# Reshaping a minibinder for a MATH domain-containing protein

Our target is a MATH domain-containing protein from Araneidae.

Target sequence: MAASSSSNMGEVQRLVIDKKETLTGHDVIYSFAVHRLVTKETWSFALDYNTGCIIVPTSWSFGIFYEKVPETSELSCSITLKRTDNRENSVMVFALVSFSDVNGRVARFSEAVCSGTMFAGDEKQGSISNRDKSELFNQELIVRISISIQECHVIKEL

Starting binder: MTIKDFSFEELKEVWDENFDSSDEFKEKLKEALREYPDLSPFAFVFKLLDEGFTEKQLSFIFIILENIFLRLQQ

In silico complex, binder last:
């Protein structure tokens, strides 16, 4: 298991990693459960991801920061994605965090997005704010981190 | 799991109270769903990024596709 949480590993449960290589890149989905986010003022999670691409290997540092504002009960979730390898090639990136209940119902207002072209050393940040209280945060949540890195390889002509 | 595995009617259940979308966006999305039935959700959002969908629109699209796929597995 290569993924790590820098703050609350004992609260991260049932981590599942689904990796796929595509014609032009690599997809990964990390899925895990987090208990009792509604009781926390802050929460964070971090992982390192290496695509393992034979042509243009890239490496990434991904972080989630969750915050509940006590006065308004507004929920804030942000992501940071940093490219940590030193290869000169650019790649196309899509990264998103979602929260769902244990039945797979997605919290439609609790997601963050990072997308676009990234060079080595680049960092992108995405954020969501949630204006409505969500009863989903009163229970166990499934956190899903979806990352697609494309254009690191191309299928060669025959 | 590809785009052809769901219908636009399934979108209604997750669509709108959390995303303020125009009829133009809905029609563009319907057309894209018909045009790219064999793409995965990731490939679909990258295709739509090339076609000028905004990051907020792409986030919404990816989430609804994920929600529908989870329902179909149940």

Every structure here is a computer prediction, and every outcome comes from comparing modelled interfaces rather than from measurement.

## 1. Positions 42, 46, 62 and 74

We begin with F42->E, F46->W, F62->H and Q74->Y in the binder, and predicted affinity falls sharply. In the parent, our running best, all three phenylalanines rest against target F94. The variant cannot be placed reliably. Putting charged or polar groups into that cluster is a plausible cause, but we cannot single out a substitution.

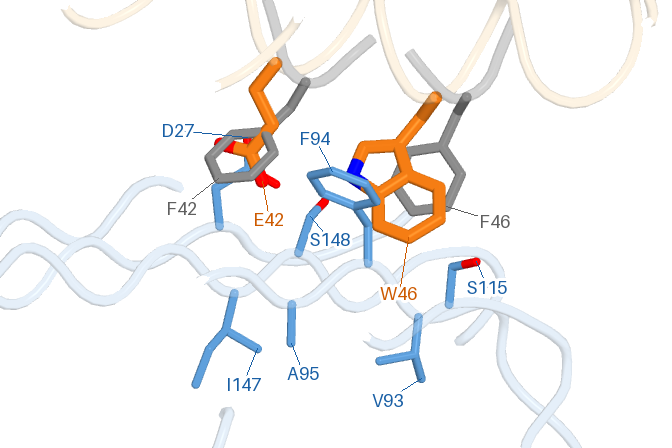
F42->E and F46->W laid onto the parent's pose near target D27, F94 and S148, with old side chains gray, new ones orange and target residues blue. In every panel, a dashed line is a polar contact in that particular model; the text follows the consensus of the predictions, so the two can differ.

## 2. Position 63

I63->T is predicted to improve binding. The isoleucine lies against target L96, V106 and E111, whereas threonine touches target S110 and hydrogen-bonds to it. Threonine keeps a branched shape and adds a hydroxyl, which seems to suit this polar neighbor. This design becomes the parent.

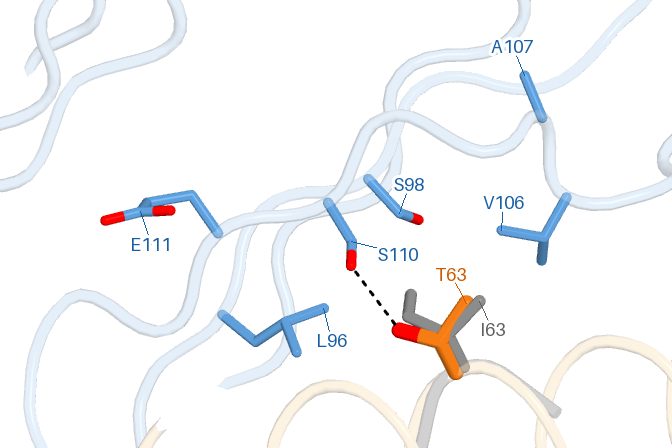
I63->T beside target L96, V106, S110 and E111.

## 3. Positions 58, 59, 67 and 70

With L58->M, S59->D, N67->R and L70->D, we get a much poorer predicted binder. The pose changes, and position 59 loses its hydrogen bond to target S110. Positions 67 and 70 let go of target V106 and R144, while M58 and D59 only graze the surface. Any of these changes could contribute, and we keep the parent.

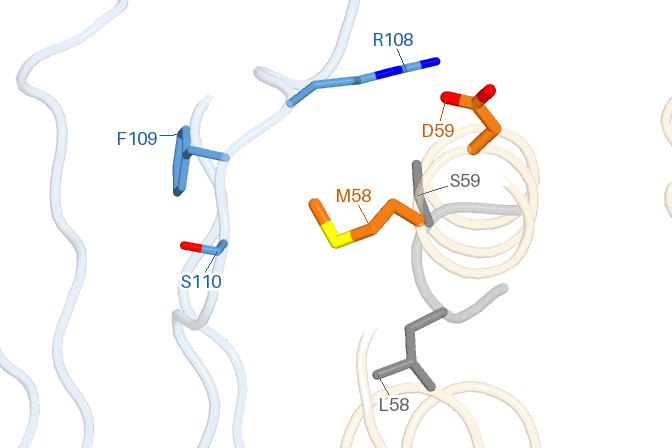
S59->D and L58->M near target R108, F109 and S110, with the old binder laid onto the new pose.

## 4. Position 55

E55->K is predicted to be harmless, though no real gain. Glutamate hydrogen-bonds to the side chain and backbone of target S115. Lysine gives up those bonds but lies along target A112, C114 and S115, while binder T63 loses its packing against target S110. Apparently the charge at 55 matters little. The parent stays.

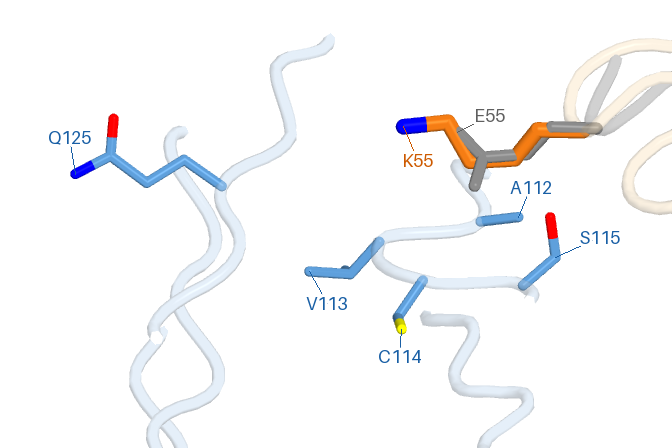
E55->K alongside target A112, C114 and S115.

## 5. Position 66

Now take E66->K, which is predicted to impair binding severely. The parent's glutamate sits against target R144 and hydrogen-bonds to target S146. With lysine, no dependable pose emerges. This charge reversal probably matters because it puts a positive group beside an arginine and removes a hydrogen-bond acceptor. We retain E66.

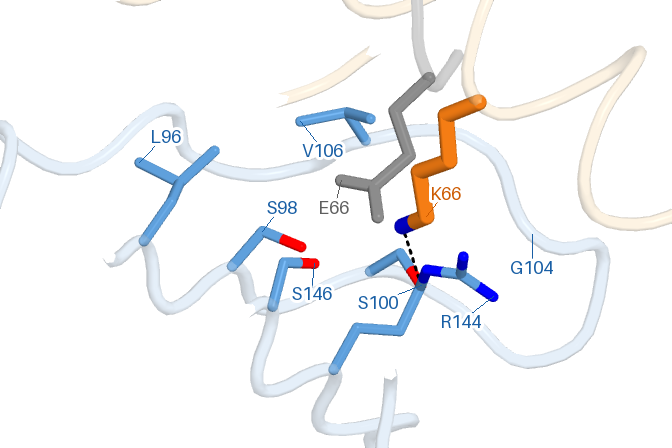
E66->K near target R144 and S146.

## 6. Positions 42, 45, 67 and 70

The combination F42->Y, V45->Y, N67->T and L70->E is predicted to be very harmful. In the parent, F42 nestles among target D27, I29, F94 and S146 to S148, and V45 also meets target F94. Two larger side chains might crowd that patch, but the variant's placement is too uncertain to tell.

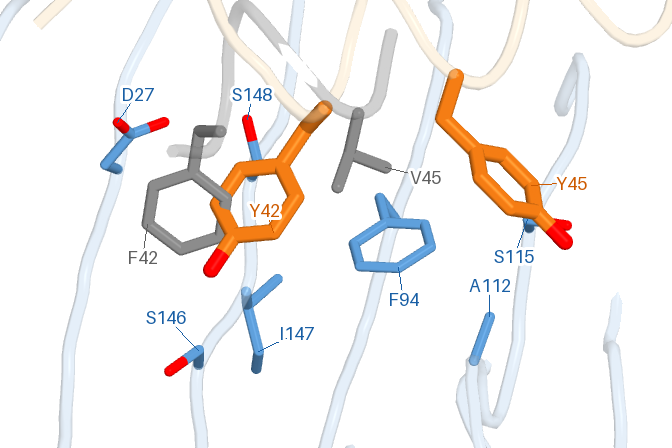
F42->Y and V45->Y around target D27, F94 and S148.

## 7. Position 63

When we try T63->A, predicted affinity falls. Alanine cannot make threonine's hydrogen bond to target S110 and hardly reaches that residue. Both the larger isoleucine and the smaller alanine trail threonine, which suggests that the hydroxyl is what counts. T63 stays.

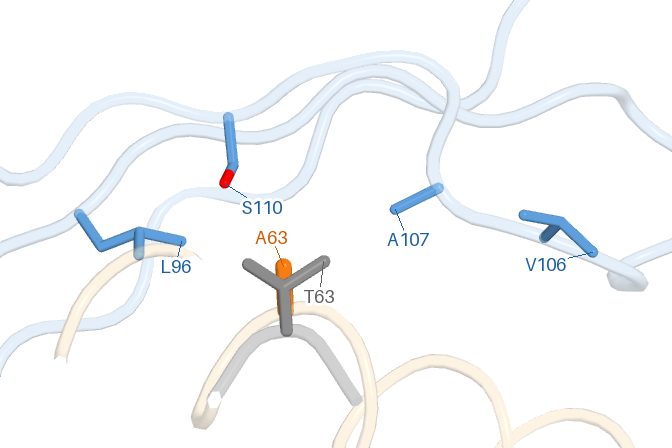
T63->A next to target S110, with L96 and V106 nearby.

## 8. Positions 2, 3, 64 and 68

T2->R, I3->L, I64->L and I68->V together give a better predicted binder. None of these positions makes lasting contact with the target, before or after, so the contacts do not explain the gain. An effect on the binder's own fold is conceivable. We carry all four into the new parent without knowing which matters.

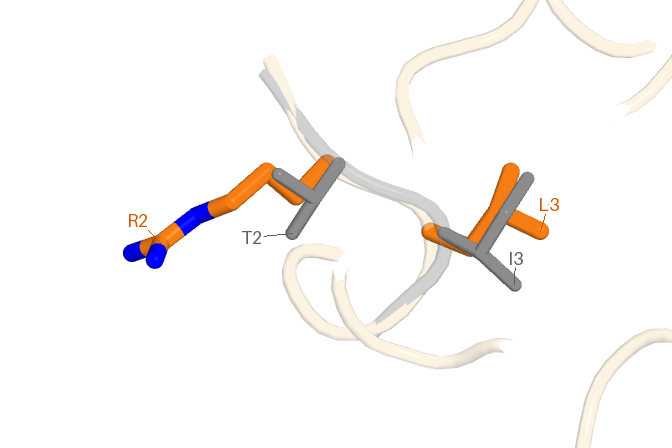
T2->R and I3->L, with no target residue close enough to draw.

## 9. Position 49

L49->I is predicted to be harmful. Leucine only brushes target M92, S115 and G116, while isoleucine settles against M92. So a firmer contact need not help. Perhaps branching near the backbone suits this helix less well, though the contacts leave the cause open. We keep leucine.

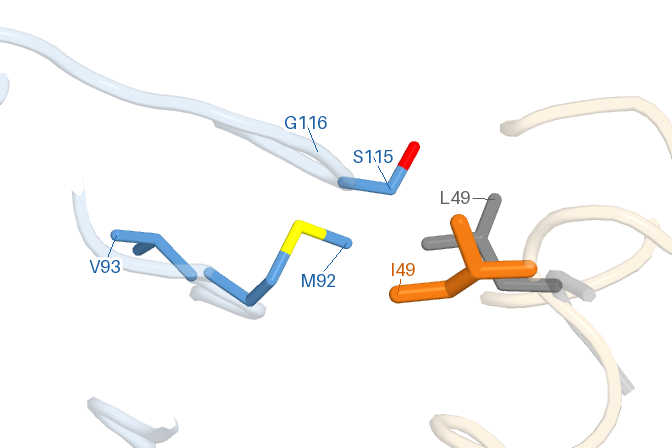
L49->I near target M92, S115 and G116.

## 10. Positions 62, 67, 70 and 71

Next come F62->I, N67->V, L70->Q and R71->W, and predicted affinity drops steeply. The parent's F62 covers target F94, L96 and S146, and its N67 hydrogen-bonds to the backbone of target A107. Isoleucine has no ring and valine's side chain cannot make that bond. Either loss could matter, but we have no trustworthy pose to check.

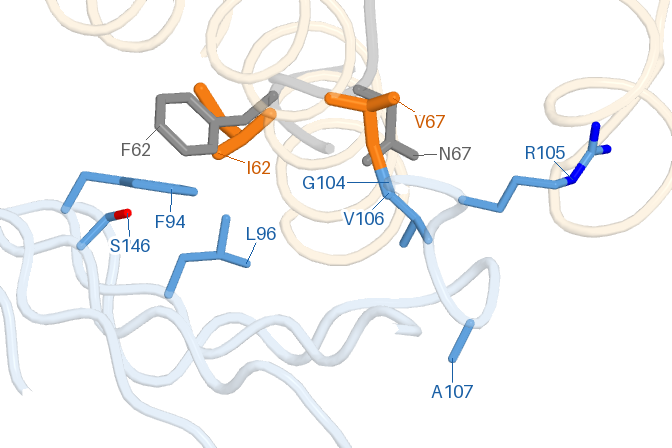
F62->I and N67->V among target F94, L96, V106 and A107.

## 11. Positions 46, 55, 67 and 70

A design bearing F46->W, E55->K, N67->Q and L70->E is a poorer predicted binder than the parent. Yet look at what it gains. W46 keeps the phenylalanine's neighbors and adds a hydrogen bond to target S148, and E70 forms a salt bridge with target R144. Binder L58, S59 and T63 pick up packing too.

Against that, position 67 loses its bond to the backbone of target A107, and position 55 trades its bonds with target S115 for one to the backbone of A112. Since E55->K alone is neutral in design 4, the other substitutions are likelier suspects. We adopt none.

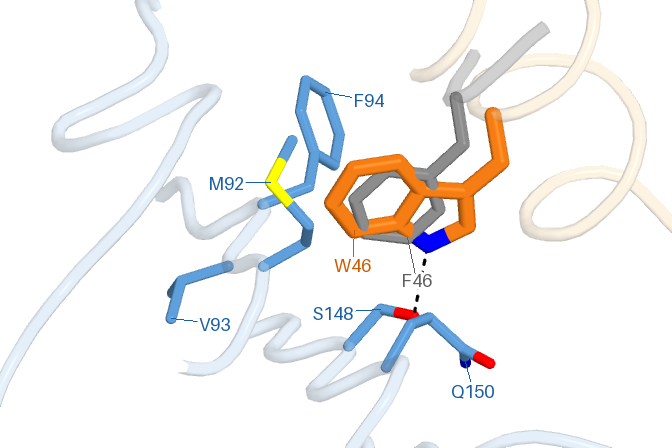
F46->W against target M92, V93, F94, S148 and Q150.

## 12. Positions 42, 49, 58 and 67

F42->Y, L49->E, L58->Y and N67->W are predicted to impair binding greatly. No convincing complex appears. Tyrosine adds a hydroxyl where F42 fits beside target I29 and F94, and tryptophan replaces a small amide at target V106 and A107. Crowding is possible at either site, and the parent stands.

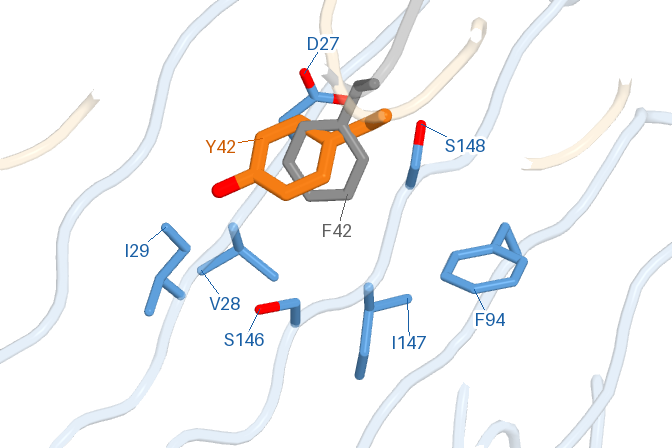
F42->Y surrounded by target D27, I29, F94 and S148.

## 13. Positions 14, 45, 46 and 66

For V14->A, V45->L, F46->L and E66->K, the result is a far poorer predicted binder. Its position on the target is unresolved. Leucine removes the ring that spans target M92 to F94, S148 and Q150. But E66->K is very damaging by itself in design 5, so we learn little about the other three.

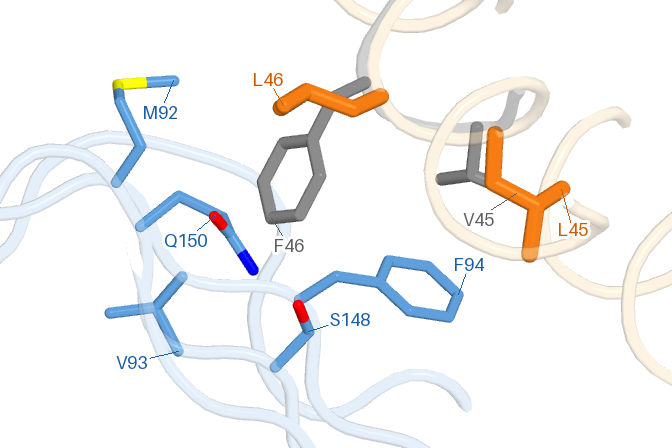
F46->L and V45->L laid onto the parent's pose by target M92, F94 and Q150.

## 14. Positions 14, 45, 55 and 66

Predicted affinity plunges with V14->I, V45->Y, E55->L and E66->F. The two glutamates, which hydrogen-bond to target S115 and S146 respectively, give way to nonpolar side chains. We get no reliable pose, but losing the acid beside target R144 fits what design 5 suggests. The parent is unchanged.

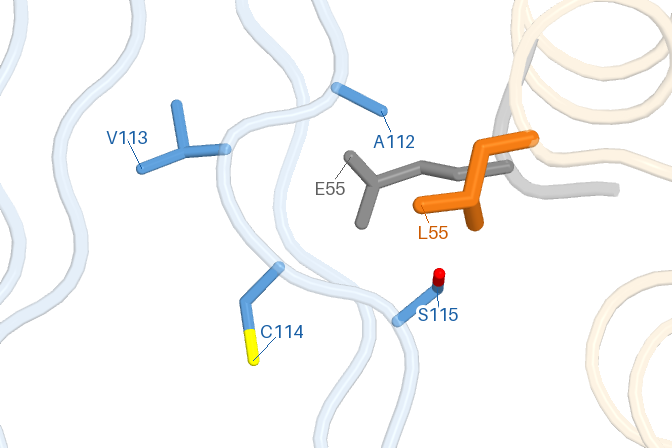
E55->L laid onto the parent's pose beside target A112 to S115.

## 15. Positions 49, 55, 62 and 70

Here L49->V, E55->S, F62->L and L70->Q are predicted to do serious harm. The model finds no settled arrangement. As in design 10, we lose both the ring over target F94 and L96 and the leucine against target R144. Those losses may be responsible, though neither is tested alone.

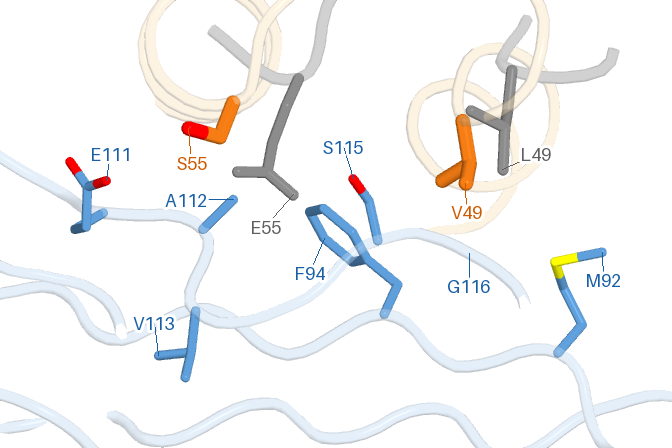
E55->S and L49->V near target M92, A112 and S115.

## 16. Positions 14, 42, 55 and 63

With V14->F, F42->I, E55->H and T63->H, predicted binding is much weaker, and again the docking is uncertain. Binder V14 has no persistent target contact. The more obvious costs are the ring beside target F94 and the hydroxyl that bonds to target S110, though we cannot apportion blame. We stay with the parent.

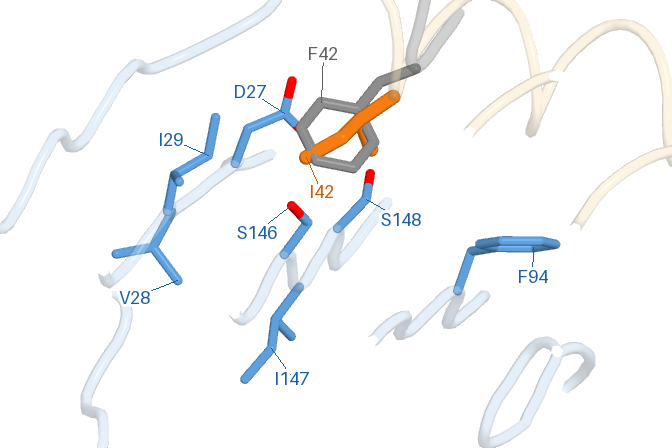
F42->I amid target D27, I29, F94 and S146 to S148.

## 17. Position 55

We return to E55->K on the current parent, and predicted affinity is essentially unchanged. Lysine still leans on target A112 and S115 without glutamate's hydrogen bonds. As in design 4, those bonds appear dispensable. With no clear gain, E55 remains.

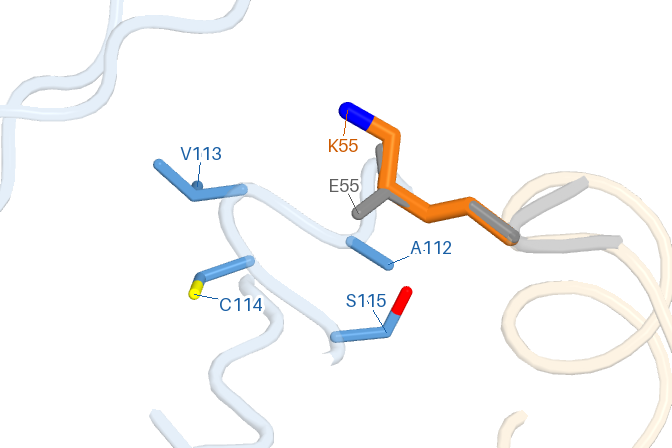
E55->K next to target A112 and S115.

## What this target wants

The best is design 8, carrying T2->R, I3->L, I63->T, I64->L and I68->V. It is a far better predicted binder than the start, and its interface is modelled with confidence.

Final binder: MRLKDFSFEELKEVWDENFDSSDEFKEKLKEALREYPDLSPFAFVFKLLDEGFTEKQLSFIFTLLENVFLRLQQ

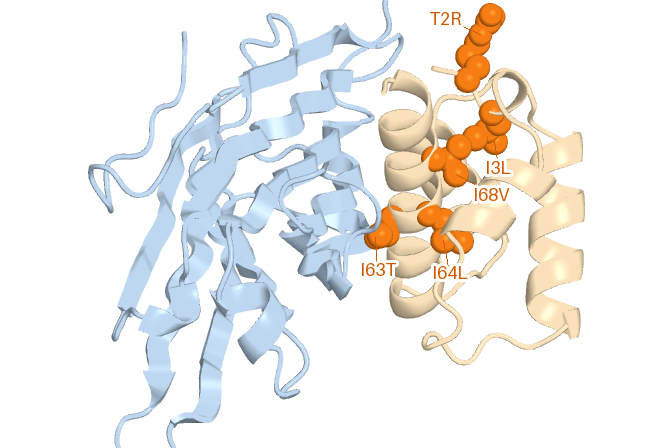
The final complex, with the target pale blue, the binder pale orange and side chains that differ from the start as orange spheres.

The predictions favor a hydrophobic cluster around target F94, made of binder F42, F46 and F62, supported by V45. Every design altering it fares worse, although each changes other positions too.

Around that cluster, they favor matched polar groups. The clearest cases are a small hydroxyl-bearing side chain at 63 for target S110, and an acid at 66 by target R144 and S146. The best design also keeps S59 and N67 bonded to the target backbone, and L70 against target R144, though none is tested alone. Position 55 accepts glutamate or lysine.

The predictions argue against lysine at 66, alanine or isoleucine at 63, isoleucine at 49, and replacing several interface residues at once. They also caution us that extra contacts need not raise predicted affinity, while substitutions without any target contact sometimes do.